# Tuning a minibinder against HARBI1

The target is the putative nuclease HARBI1 from Clupeocephala, possibly just one domain of it.

Target sequence: MACPFIQEPVDEEAALNLRRERMVRPRLDVLSFPEDFLFERYRFSLQSITYIHTLLHPYITNLTRRGRALTSEQILCMALRFFANGSFLYNTGDAEHVSKATECRAVSKVCLALKQFLQVFVKFPGHKPVRAVKEEFHRIAGFPNVIGCIDGTHIPIIAPSQNEADYVNRKSIHSINVQIICDAAHIITNVEAKWPGSVHDSRIYCESSLSNRMGQGEIDGLLLGDRGYPCQPTLITPYPEPEPGPQQHFNVAHNRTRFRVEMTIGLLKSRFQCLRHLRVTPERACDIIVACVVLHNIAIIRGEQHPALQIQYPEEDLIHHGDFQDGRVVRDLICRNVFGH

The binding site spans several helices and adjoining loops, and the binder is a helical protein of 92 residues.

Starting binder sequence: GNEVIEAEFEPIIYLLSAFVDDEDFEEAYEKFEKVLDSDDDDRDENFEEFKEFAEKLIERIQEASEEGDEPKAKRIRTIAEVMELLLKEIGE

Predicted complex (target, then binder):
Amino acid sequence: MACPFIQEPVDEEAALNLRRERMVRPRLDVLSFPEDFLFERYRFSLQSITYIHTLLHPYITNLTRRGRALTSEQILCMALRFFANGSFLYNTGDAEHVSKATECRAVSKVCLALKQFLQVFVKFPGHKPVRAVKEEFHRIAGFPNVIGCIDGTHIPIIAPSQNEADYVNRKSIHSINVQIICDAAHIITNVEAKWPGSVHDSRIYCESSLSNRMGQGEIDGLLLGDRGYPCQPTLITPYPEPEPGPQQHFNVAHNRTRFRVEMTIGLLKSRFQCLRHLRVTPERACDIIVACVVLHNIAIIRGEQHPALQIQYPEEDLIHHGDFQDGRVVRDLICRNVFGH
Amino acid sequence: GNEVIEAEFEPIIYLLSAFVDDEDFEEAYEKFEKVLDSDDDDRDENFEEFKEFAEKLIERIQEASEEGDEPKAKRIRTIAEVMELLLKEIGE
């Protein structure tokens, strides 16, 4: 039993620091904050911040200021706060004695570090065997052979100085159009974050390396997409005017299953609210989007609570493309064989 | 129930899926599924089978990663160290 004249509570920070040292030490008071405060600022529990730091610290070189170097923990926490809220510390009035230039460099360093893990944390069709991926999708609404749900999402940016018109989407907003594919558990299994907002979802997919791999039969299974994509053997879309019976059942199952990607996009944007409007160049925006996608997957695999979900209901039927005949054949076979009874 | 156990394993399963060949990963995943499907009586034994196999895979990853300053080799060493930490924590 501890001596009553030795104040162990006096040095709670030291005891906690023996187990968590170097991971969340940019400000000594971070360890004293409740879990809700950490989630609001960083979107992660202390245990998850520790995990992320352990992965990234070999890649986060110290930032120097005149007379003082920032630790990798400080650099990570600056970036996480930016991803979570979209505000630099100097803009919020927090007295951290850090310039905008230093915070921008911290965000850049963490984005670069997270890119080293992109192929680790974003893998198509996921980190589970293909059979498990298909089974999890099948549990949603009985739709067979699904290995991913695909959609595009626009990330608003400031008007770029060059090629501005390329970035204007049909709602007259400057944006990056980002392709997202997810599994049934909201893991993002593919991301294409390089296309200006004027480019349609179907073109992004058509020109992707994933589309080529799917078309060559390298991956066994199919994607579900909305009617903004042409129906094809590897990317199945709903019937535009379903007949009563099996086609309506098909569309119900299709819509219920594909809703996973809309939920995933909502979770991504709710967790990382910097994605509401990125006041940076298109190249920087794409780097930040990729960093947030990697962090999204880390949050899911570590069992972090979901942020409040904000699903926007975009205009349906954005662009209608003619379906491929072989895509219609595959859709009809699924409909007849699975939903015809 | 199994959601808590699954959450403890997911981080290492995720890393194994990225760094081992398909045959070794399928075996690791089958051992993980066996842990999830276990009764309380069998779970400790099935976990030890998973742990021993995962430790062998981590060792091979470490051996294939030559000592050096290459960015790729550094990433592999970091990942192997993280895998060892995760595996130890599951056993806690």
């Amino acid at each position: 039993m501890a001596c009553p004249f030795i104040q162990e509570p006096v040095d709670e920070e030291a005891a906690l620091n023996l187990r968590r040292e170097r991971m969340v030490r940019p400000r000594l008071d971070v360890l004293s904050f409740p879990e809700d405060f950490l989630f609001e600022r960083y979107r992660f529990s202390l245990q998850s911040i520790t995990y992320i730091h352990t992965l990234l610290h070999p890649y986060i070189t110290n930032l120097t200021r005149r007379g003082r170097a920032l630790t990798s923990e400080q650099i990570l926490c600056m970036a996480l706060r930016f991803f979570a809220n979209g505000s630099f510390l100097y803009n919020t009035g927090d007295a951290e004695h850090v310039s905008k230039a230093t915070e921008c460099r911290a965000v850049s360093k963490v984005c670069l570090a997270l890119k080293q893990f992109l192929q680790v944390f974003v893998k198509f069709p996921g980190h589970k065997p293909v059979r498990a991926v298909k089974e999890e999708f099948h549990r949603i609404a009985g739709f067979p052979n699904v290995i991913g749900c695909i959609d595009g999402t626009h990330i608003p940016i400031i008007a770029p100085s060059q090629n501005e018109a390329d970035y204007v989407n049909r709602k007259s907003i400057h944006s990056i159009n980002v392709q997202i594919i997810c599994d049934a558990a909201h893991i993002i299994t593919n991301v294409e974050a390089k296309w200006p907002g004027s480019v349609h979802d179907s073109r992004i997919y058509c020109e992707s390396s994933l589309s080529n791999r799917m078309g060559q039969g390298e991956i066994d299974g199919l994607l579900l997409g909305d009617r903004g994509y042409p129906c094809q053997p590897t990317l199945i879309t709903p019937y535009p005017e379903p007949e009563p019976g099996p086609q309506q059942h098909f569309n119900v199952a299709h819509n219920r299953t594909r809703f996973r990607v809309e939920m995933t996009i909502g979770l991504l944007k709710s967790r990382f609210q910097c994605l509401r409007h990125l006041r940076v160049t298109p190249e920087r925006a794409c780097d930040i989007i990729v960093a947030c996608v990697v962090l999204h997957n880390i949050a899911i695999i570590r069992g972090e609570q979901h942020p409040a979900l904000q699903i926007q209901y975009p205009e349906e039927d954005l662009i209608h493309h003619g379906d491929f005949q072989d895509g219609r054949v595959v859709r009809d076979l699924i409909c007849r064989n699975v939903f015809g009874h | 129930g199994n959601e808590v156990i699954e959450a403890e394993f997911e981080p290492i399963i995720y890393l194994l899926s990225a760094f081992v060949d398909d045959e070794d990963f399928e075996e690791a995943y089958e051992k993980f599924e066996k842990v999830l499907d276990s009764d309380d009586d069998d779970r400790d034994e099935n976990f030890e089978e998973f742990k021993e196999f995962a430790e062998k895979l981590i060792e091979r990853i470490q051996e294939a990663s030559e000592e050096g300053d290459e960015p790729k080799a550094k990433r592999i060493r970091t990942i192997a160290e993280v895998m060892e930490l995760l595996l130890k924590e599951i056993g806690e």

The target offers hydrophobic side chains at Y51, L55, F117, V120 and F121, a loop containing H127, K128 and P129, and positive charges at R131 and R302. All structures and changes in binding described here are computed predictions, not measurements. Each variant is built from and compared with the parent sequence, meaning the best design so far. Mutations always refer to the binder.

## E6W and S17T

With E6W and S17T, the binder is predicted to fall far short of the parent sequence. In the parent, E6 of helix 1 lies near the like-charged target E136, while S17 rests against target H127 and hydrogen-bonds through its backbone to target K123. The variant cannot be placed reliably, so its contacts offer no explanation. Removing a repulsion is evidently not enough to carry this pair, and the parent stays.

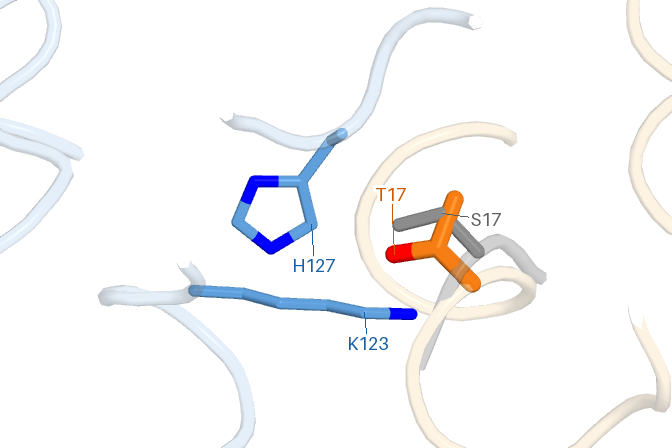
S17T beside target K123 and H127, with the old side chain gray, the new one orange and target residues blue. In every panel, a dashed line is a polar contact in that particular model; the description keeps to bonds found in a majority of the models.

## R75Y and L86F

With R75Y and L86F, the model suggests the binder may well bind less avidly. Both positions lie in helix 4. Y75 keeps the arginine's contacts with target Y59 and F117 and its hydrogen bond to the backbone of target Q116. F86 still meets target Y51 and also reaches R302. Elsewhere, binder E26 loses its salt bridge to target R131, which may outweigh the added contact. Neither mutation is kept.

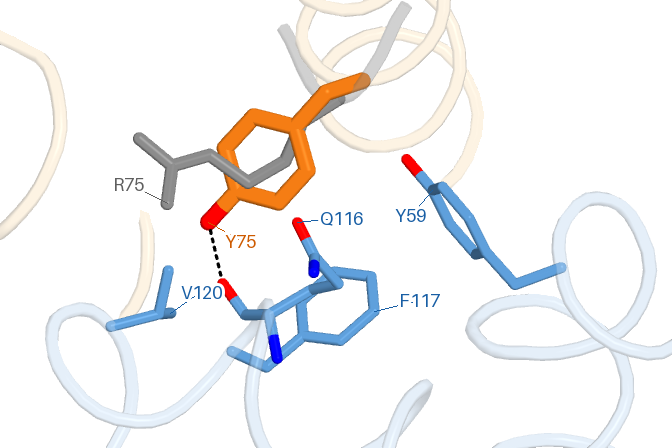
R75Y with target Y59, Q116, F117 and V120.

## Y14A and R75I

Y14A with R75I appears highly detrimental to predicted binding. Y14 of helix 1 lies against target F121, H127, I187 and I301, and hydrogen-bonds to N297 and the F121 backbone. Alanine cannot reach that far, and isoleucine lacks the polar tip of R75. No dependable complex emerges to show which change matters, and the pair is dropped.

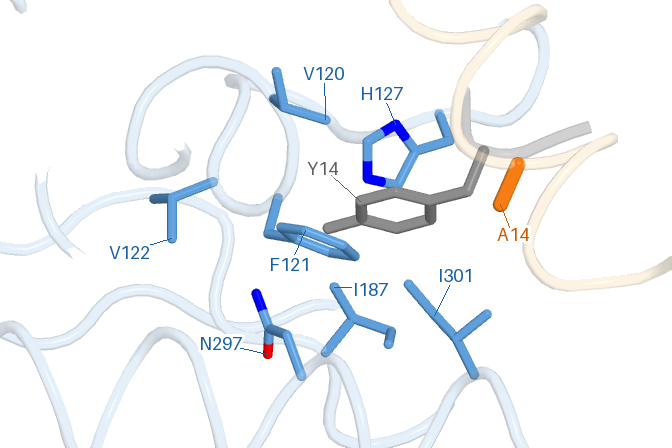
Y14A among target residues including F121, H127, N297 and I301.

## Y14A and L86D

The Y14A and L86D variant should, by prediction, bind more tightly than the parent sequence. A14 gives up the tyrosine's hydrogen bonds but still touches target H127 and I301. D86 trades a hydrophobic contact with target Y51 for a salt bridge to target R302, and binder S17 gains a hydrogen bond to target K123.

The new charge pair is a plausible source of the gain, though neither mutation is tested alone. Y14A has now appeared in both a loss and a gain, which shows why one pair cannot settle a mutation's worth. Both mutations enter the parent sequence.

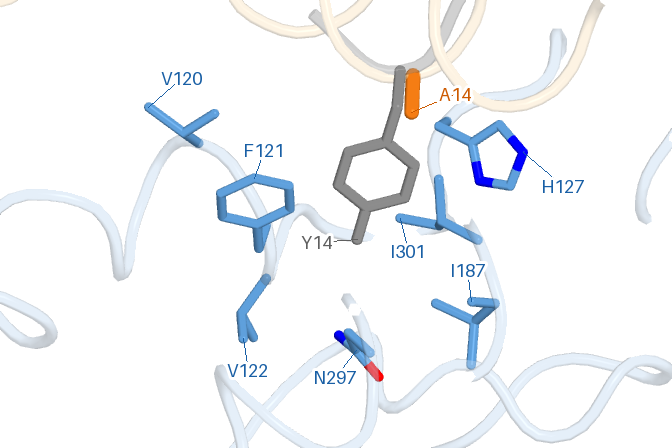
Y14A with nearby target residues, including F121, H127, I187 and I301.

## A14S and I79K

A14S and I79K send predicted binding sharply down from the parent sequence, which is retained. In the parent, A14 touches target H127 and I301, and I79 of helix 4 sits against target F117. The variant's position is uncertain, but both mutations put polar groups beside hydrophobic surface, where shedding their water could be costly.

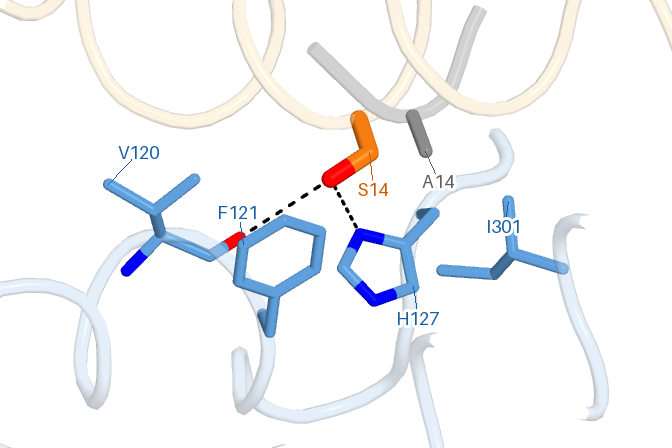
A14S with target V120, F121, H127 and I301.

## L15K and V82I

For the L15K and V82I variant, the modelled interface binds far worse. The parent's L15 meets target F121, and its V82 meets target Y51. Lysine would bring a charge to an aromatic contact, while isoleucine adds bulk that might crowd the tyrosine. Without a trustworthy structure these remain inferences, and both mutations are discarded.

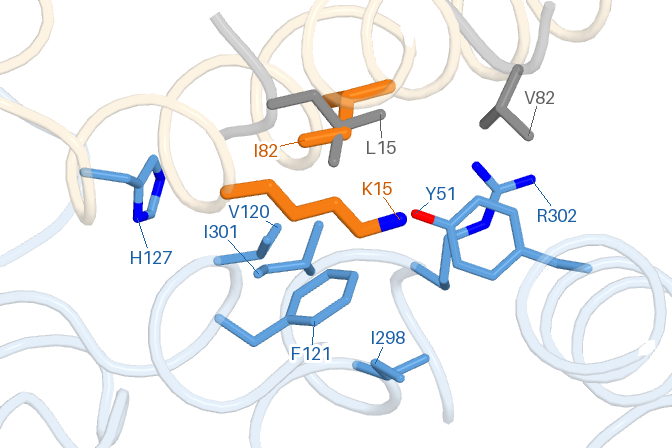
L15K and V82I laid onto the parent's pose, with target residues including Y51, V120 and F121.

## S17Q and R75Y

Assessed together, S17Q and R75Y are predicted to underperform the parent sequence by a wide margin. S17 hydrogen-bonds to target K123 beside H127, an arrangement the longer glutamine may not reproduce. R75 engages target Y59, Q116 and F117. The new contacts cannot be resolved, and the parent stands. R75Y has now featured in two losses, which casts suspicion on it without isolating it.

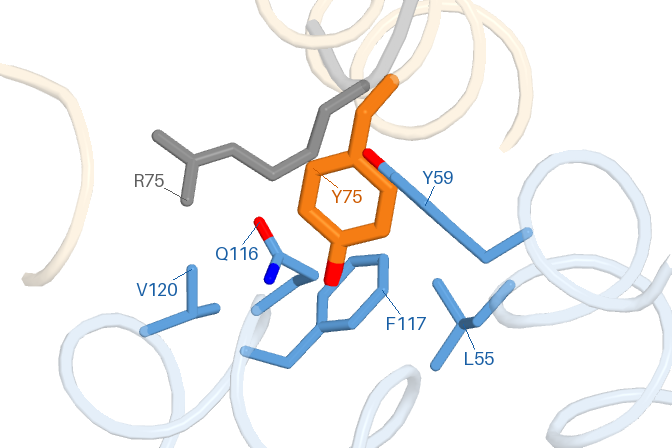
R75Y laid onto the parent's pose, near target L55, Y59, Q116, F117 and V120.

## P11F and F25Y

With P11F and F25Y, the binder is expected to bind much less avidly. P11 of helix 1 nestles against target I301 and R302, and F25 of helix 2 lies along the target loop from H127 to P129. Both replacements are larger, so crowding is possible, although no clear binding arrangement is available to check. The pair is set aside.

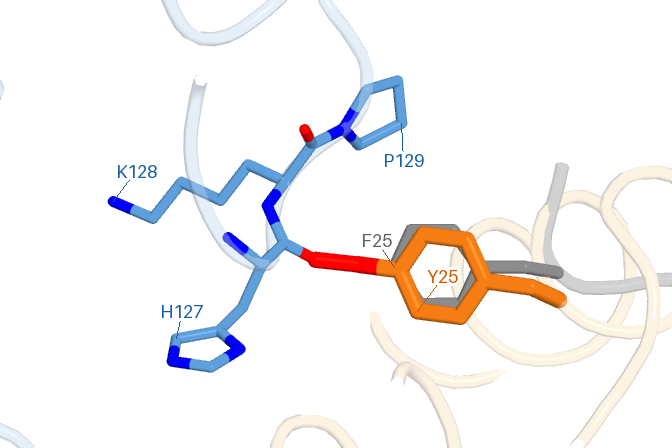
F25Y beside target H127, K128 and P129.

## E6H and E26P

E6H with E26P appears very harmful to computed binding. Histidine would relieve the repulsion between binder E6 and target E136. However, E26 touches target P129 and forms a salt bridge with target R131, and proline both removes that charge and can distort a helix. This is a reasonable suspect, but the variant finds no convincing placement. The parent is unchanged.

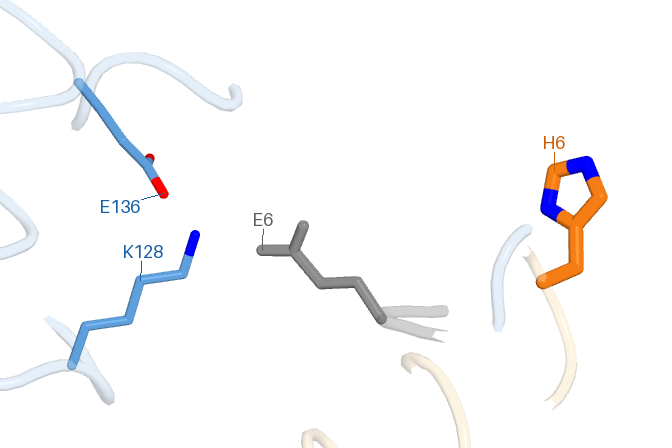
E6H laid onto the parent's pose, with target K128 and E136.

## A7R and P11S

The A7R and P11S variant is predicted to bind more tightly than the parent sequence. A7 has no consistent target contact, whereas R7 lies against target R302 despite their like charges. S11 gives up the proline's contact with target I301 but stays against R302 and adds a hydrogen bond to it. Elsewhere, the repulsion between binder E6 and target E136 disappears, as do binder E10's contacts with target H127.

A small polar side chain may suit the edge of the target arginine, and losing a proline may ease helix 1. Both mutations are carried forward.

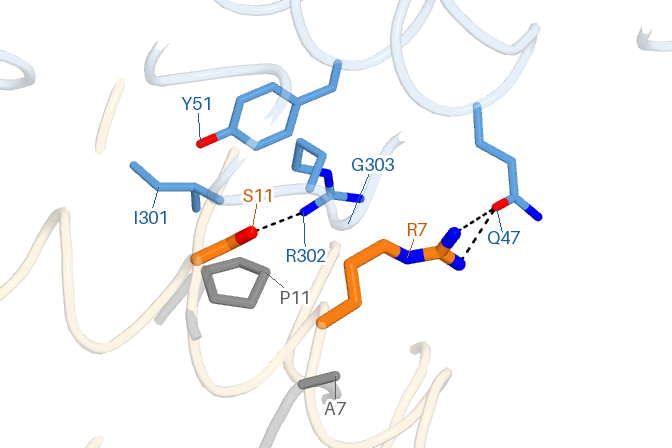
P11S and A7R with target Q47, Y51, I301, R302 and G303.

## F19W and E33W

F19W and E33W put predicted binding far below that of the parent sequence. In the parent, F19 contacts target V120, and E33 of helix 2 forms a salt bridge with target R131. The tryptophans add bulk at both sites and remove that charge pair. Either effect could matter, but the complex is too uncertain to tell, and neither mutation is kept.

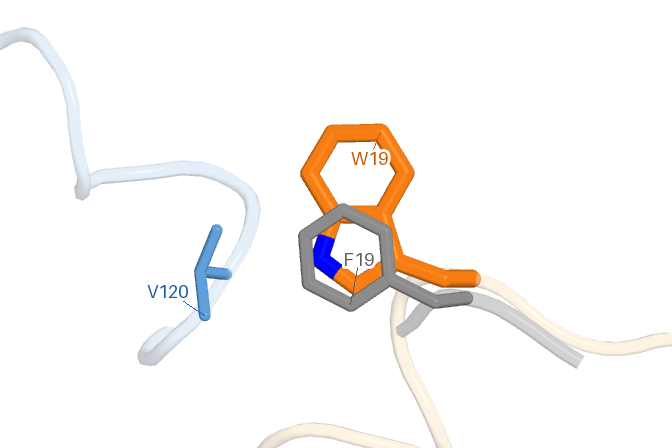
F19W beside target V120.

## S11H and F19L

For the S11H and F19L variant, the interface is computed to bind much worse. H11 touches target I301 instead of hydrogen-bonding to R302, and L19 no longer holds the phenylalanine's contact with target V120. Binder R7 also loses its packing against target R302, as does binder V82 against target L55. New contacts from binder S17 and R75 apparently do not compensate, so the parent stays.

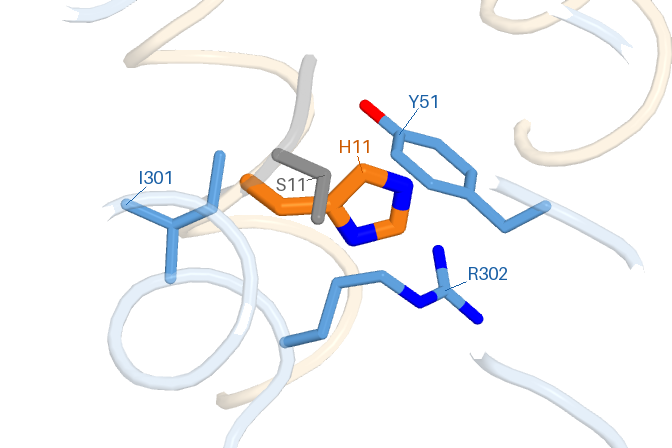
S11H with target Y51, I301 and R302.

## L15I and L85M

Carrying L15I and L85M, the binder is predicted to outperform the parent sequence. L15 sits against target F121, whereas I15 only grazes target Y51, V120 and F121. In helix 4 the trend reverses: L85 just brushes target T54, but M85 settles against both Y51 and T54. Binder T78 gains a hydrogen bond to the backbone of target L55, while binder A14 loses touch with target I301.

Methionine's flexible reach may help, though the credit belongs to the pair. Both join the parent sequence.

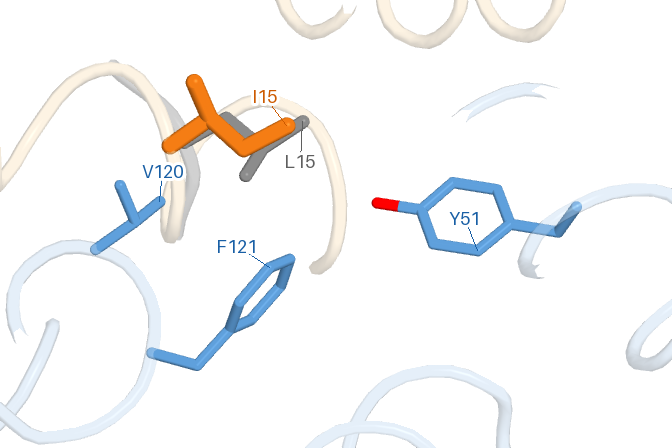
L15I with target Y51, V120 and F121.

## E8D and P71Y

With E8D and P71Y, the modelled binder may well hold the target less avidly. E8 of helix 1 hydrogen-bonds to target Q47, and D8, one carbon shorter, makes no lasting contact. Position 71 of helix 4 only skims target Y59, as either proline or tyrosine. Binder S11 also loses its hold on target R302, although A14 regains target I301. The lost hydrogen bonds may explain the decline, and the pair is dropped.

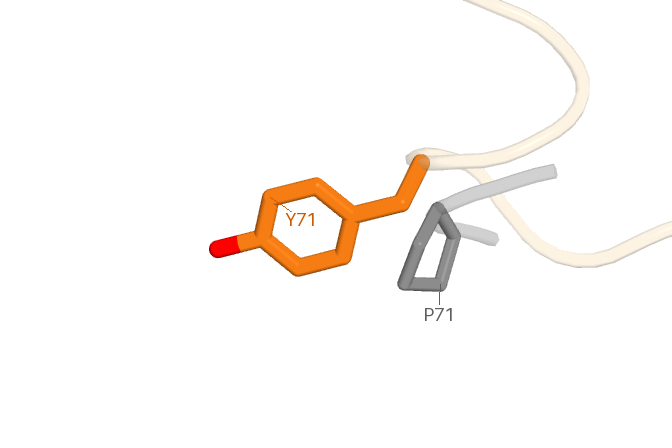
P71Y, with no target residue close enough to be drawn.

## S11I and I79H

S11I with I79H appears strongly detrimental to predicted binding. Isoleucine has no hydroxyl to offer target R302, the hydrogen-bond partner of S11, and histidine puts a polar ring where I79 meets target F117. The variant has no reliable bound structure, but the result echoes the losses involving S11H and I79K. The parent is retained.

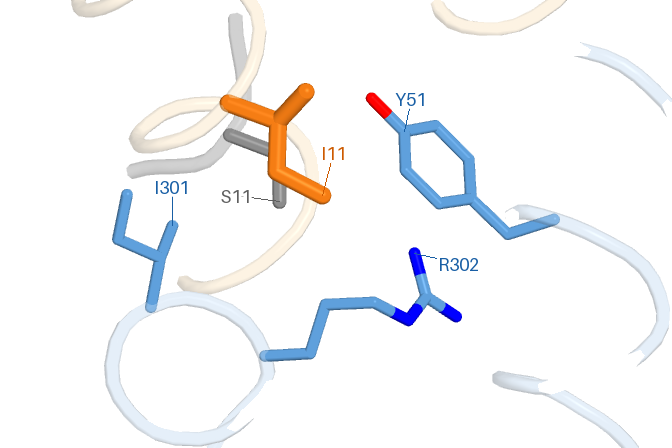
S11I with target Y51, I301 and R302.

## R75L and E81K

The R75L and E81K variant is expected to bind more tightly than the parent sequence. L75 keeps the backbone hydrogen bond to target Y59 and the contact with target F117, while giving up the bond to the Q116 backbone. K81, also in helix 4, touches target T54 as the glutamate does. Binder I15 gains contact with target V120, but S11 loses its packing against target R302 and T78 its hydrogen bond to target L55.

Leucine may suit the hydrophobic surface at target F117, yet the contacts do not clearly explain the gain. Both mutations are kept.

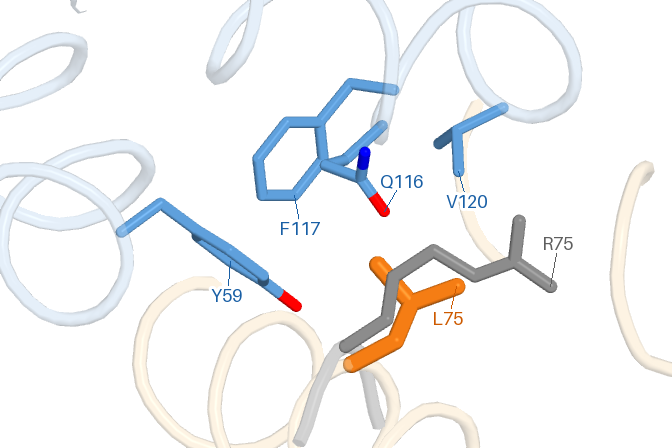
R75L with target Y59, Q116, F117 and V120.

## The resulting design

The best design carries A7R, P11S, Y14A, L15I, R75L, E81K, L85M and L86D, and is predicted to bind far better than the start, with a confidently modelled interface.

Final binder sequence: GNEVIEREFESIIAILSAFVDDEDFEEAYEKFEKVLDSDDDDRDENFEEFKEFAEKLIERIQEASEEGDEPKAKLIRTIAKVMEMDLKEIGE

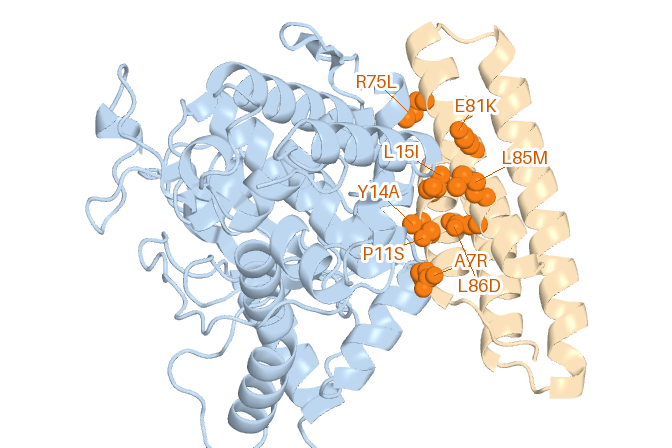
The whole final complex, with the target pale blue, the binder pale orange and side chains that differ from the start as orange spheres.

## What this target wants from a binder

The predictions favor a hydrophobic center formed by binder helices 1 and 4. I15, A18 and F19 cover target V120, with I15 also reaching F121. L75, T78 and I79 gather around target F117, and V82 meets target Y51, T54 and L55. Alanine suffices at position 14. Methionine at 85 and lysine at 81 each arrive in a favored pair, though M85 is not among the final design's steady contacts.

Around this center, the predictions favor well-placed polar groups. Target R302 takes an acid at binder position 86 and a small hydrogen-bonding residue at 11, while R7 and E8 reach target Q47. On helix 2, the aromatic F25 and Y29 lie along the target loop around K128 and P129, and the acidic E26 and E33 pair with target R131.

The predictions disfavor pairs that put charged or polar residues at binder positions 15 or 79, larger side chains at 11 or 17, or tyrosine at 75, as well as those that replace F19, shorten E8 or remove the acids facing target R131. Because every mutation comes with a partner, these are tendencies inferred from pairs rather than isolated effects.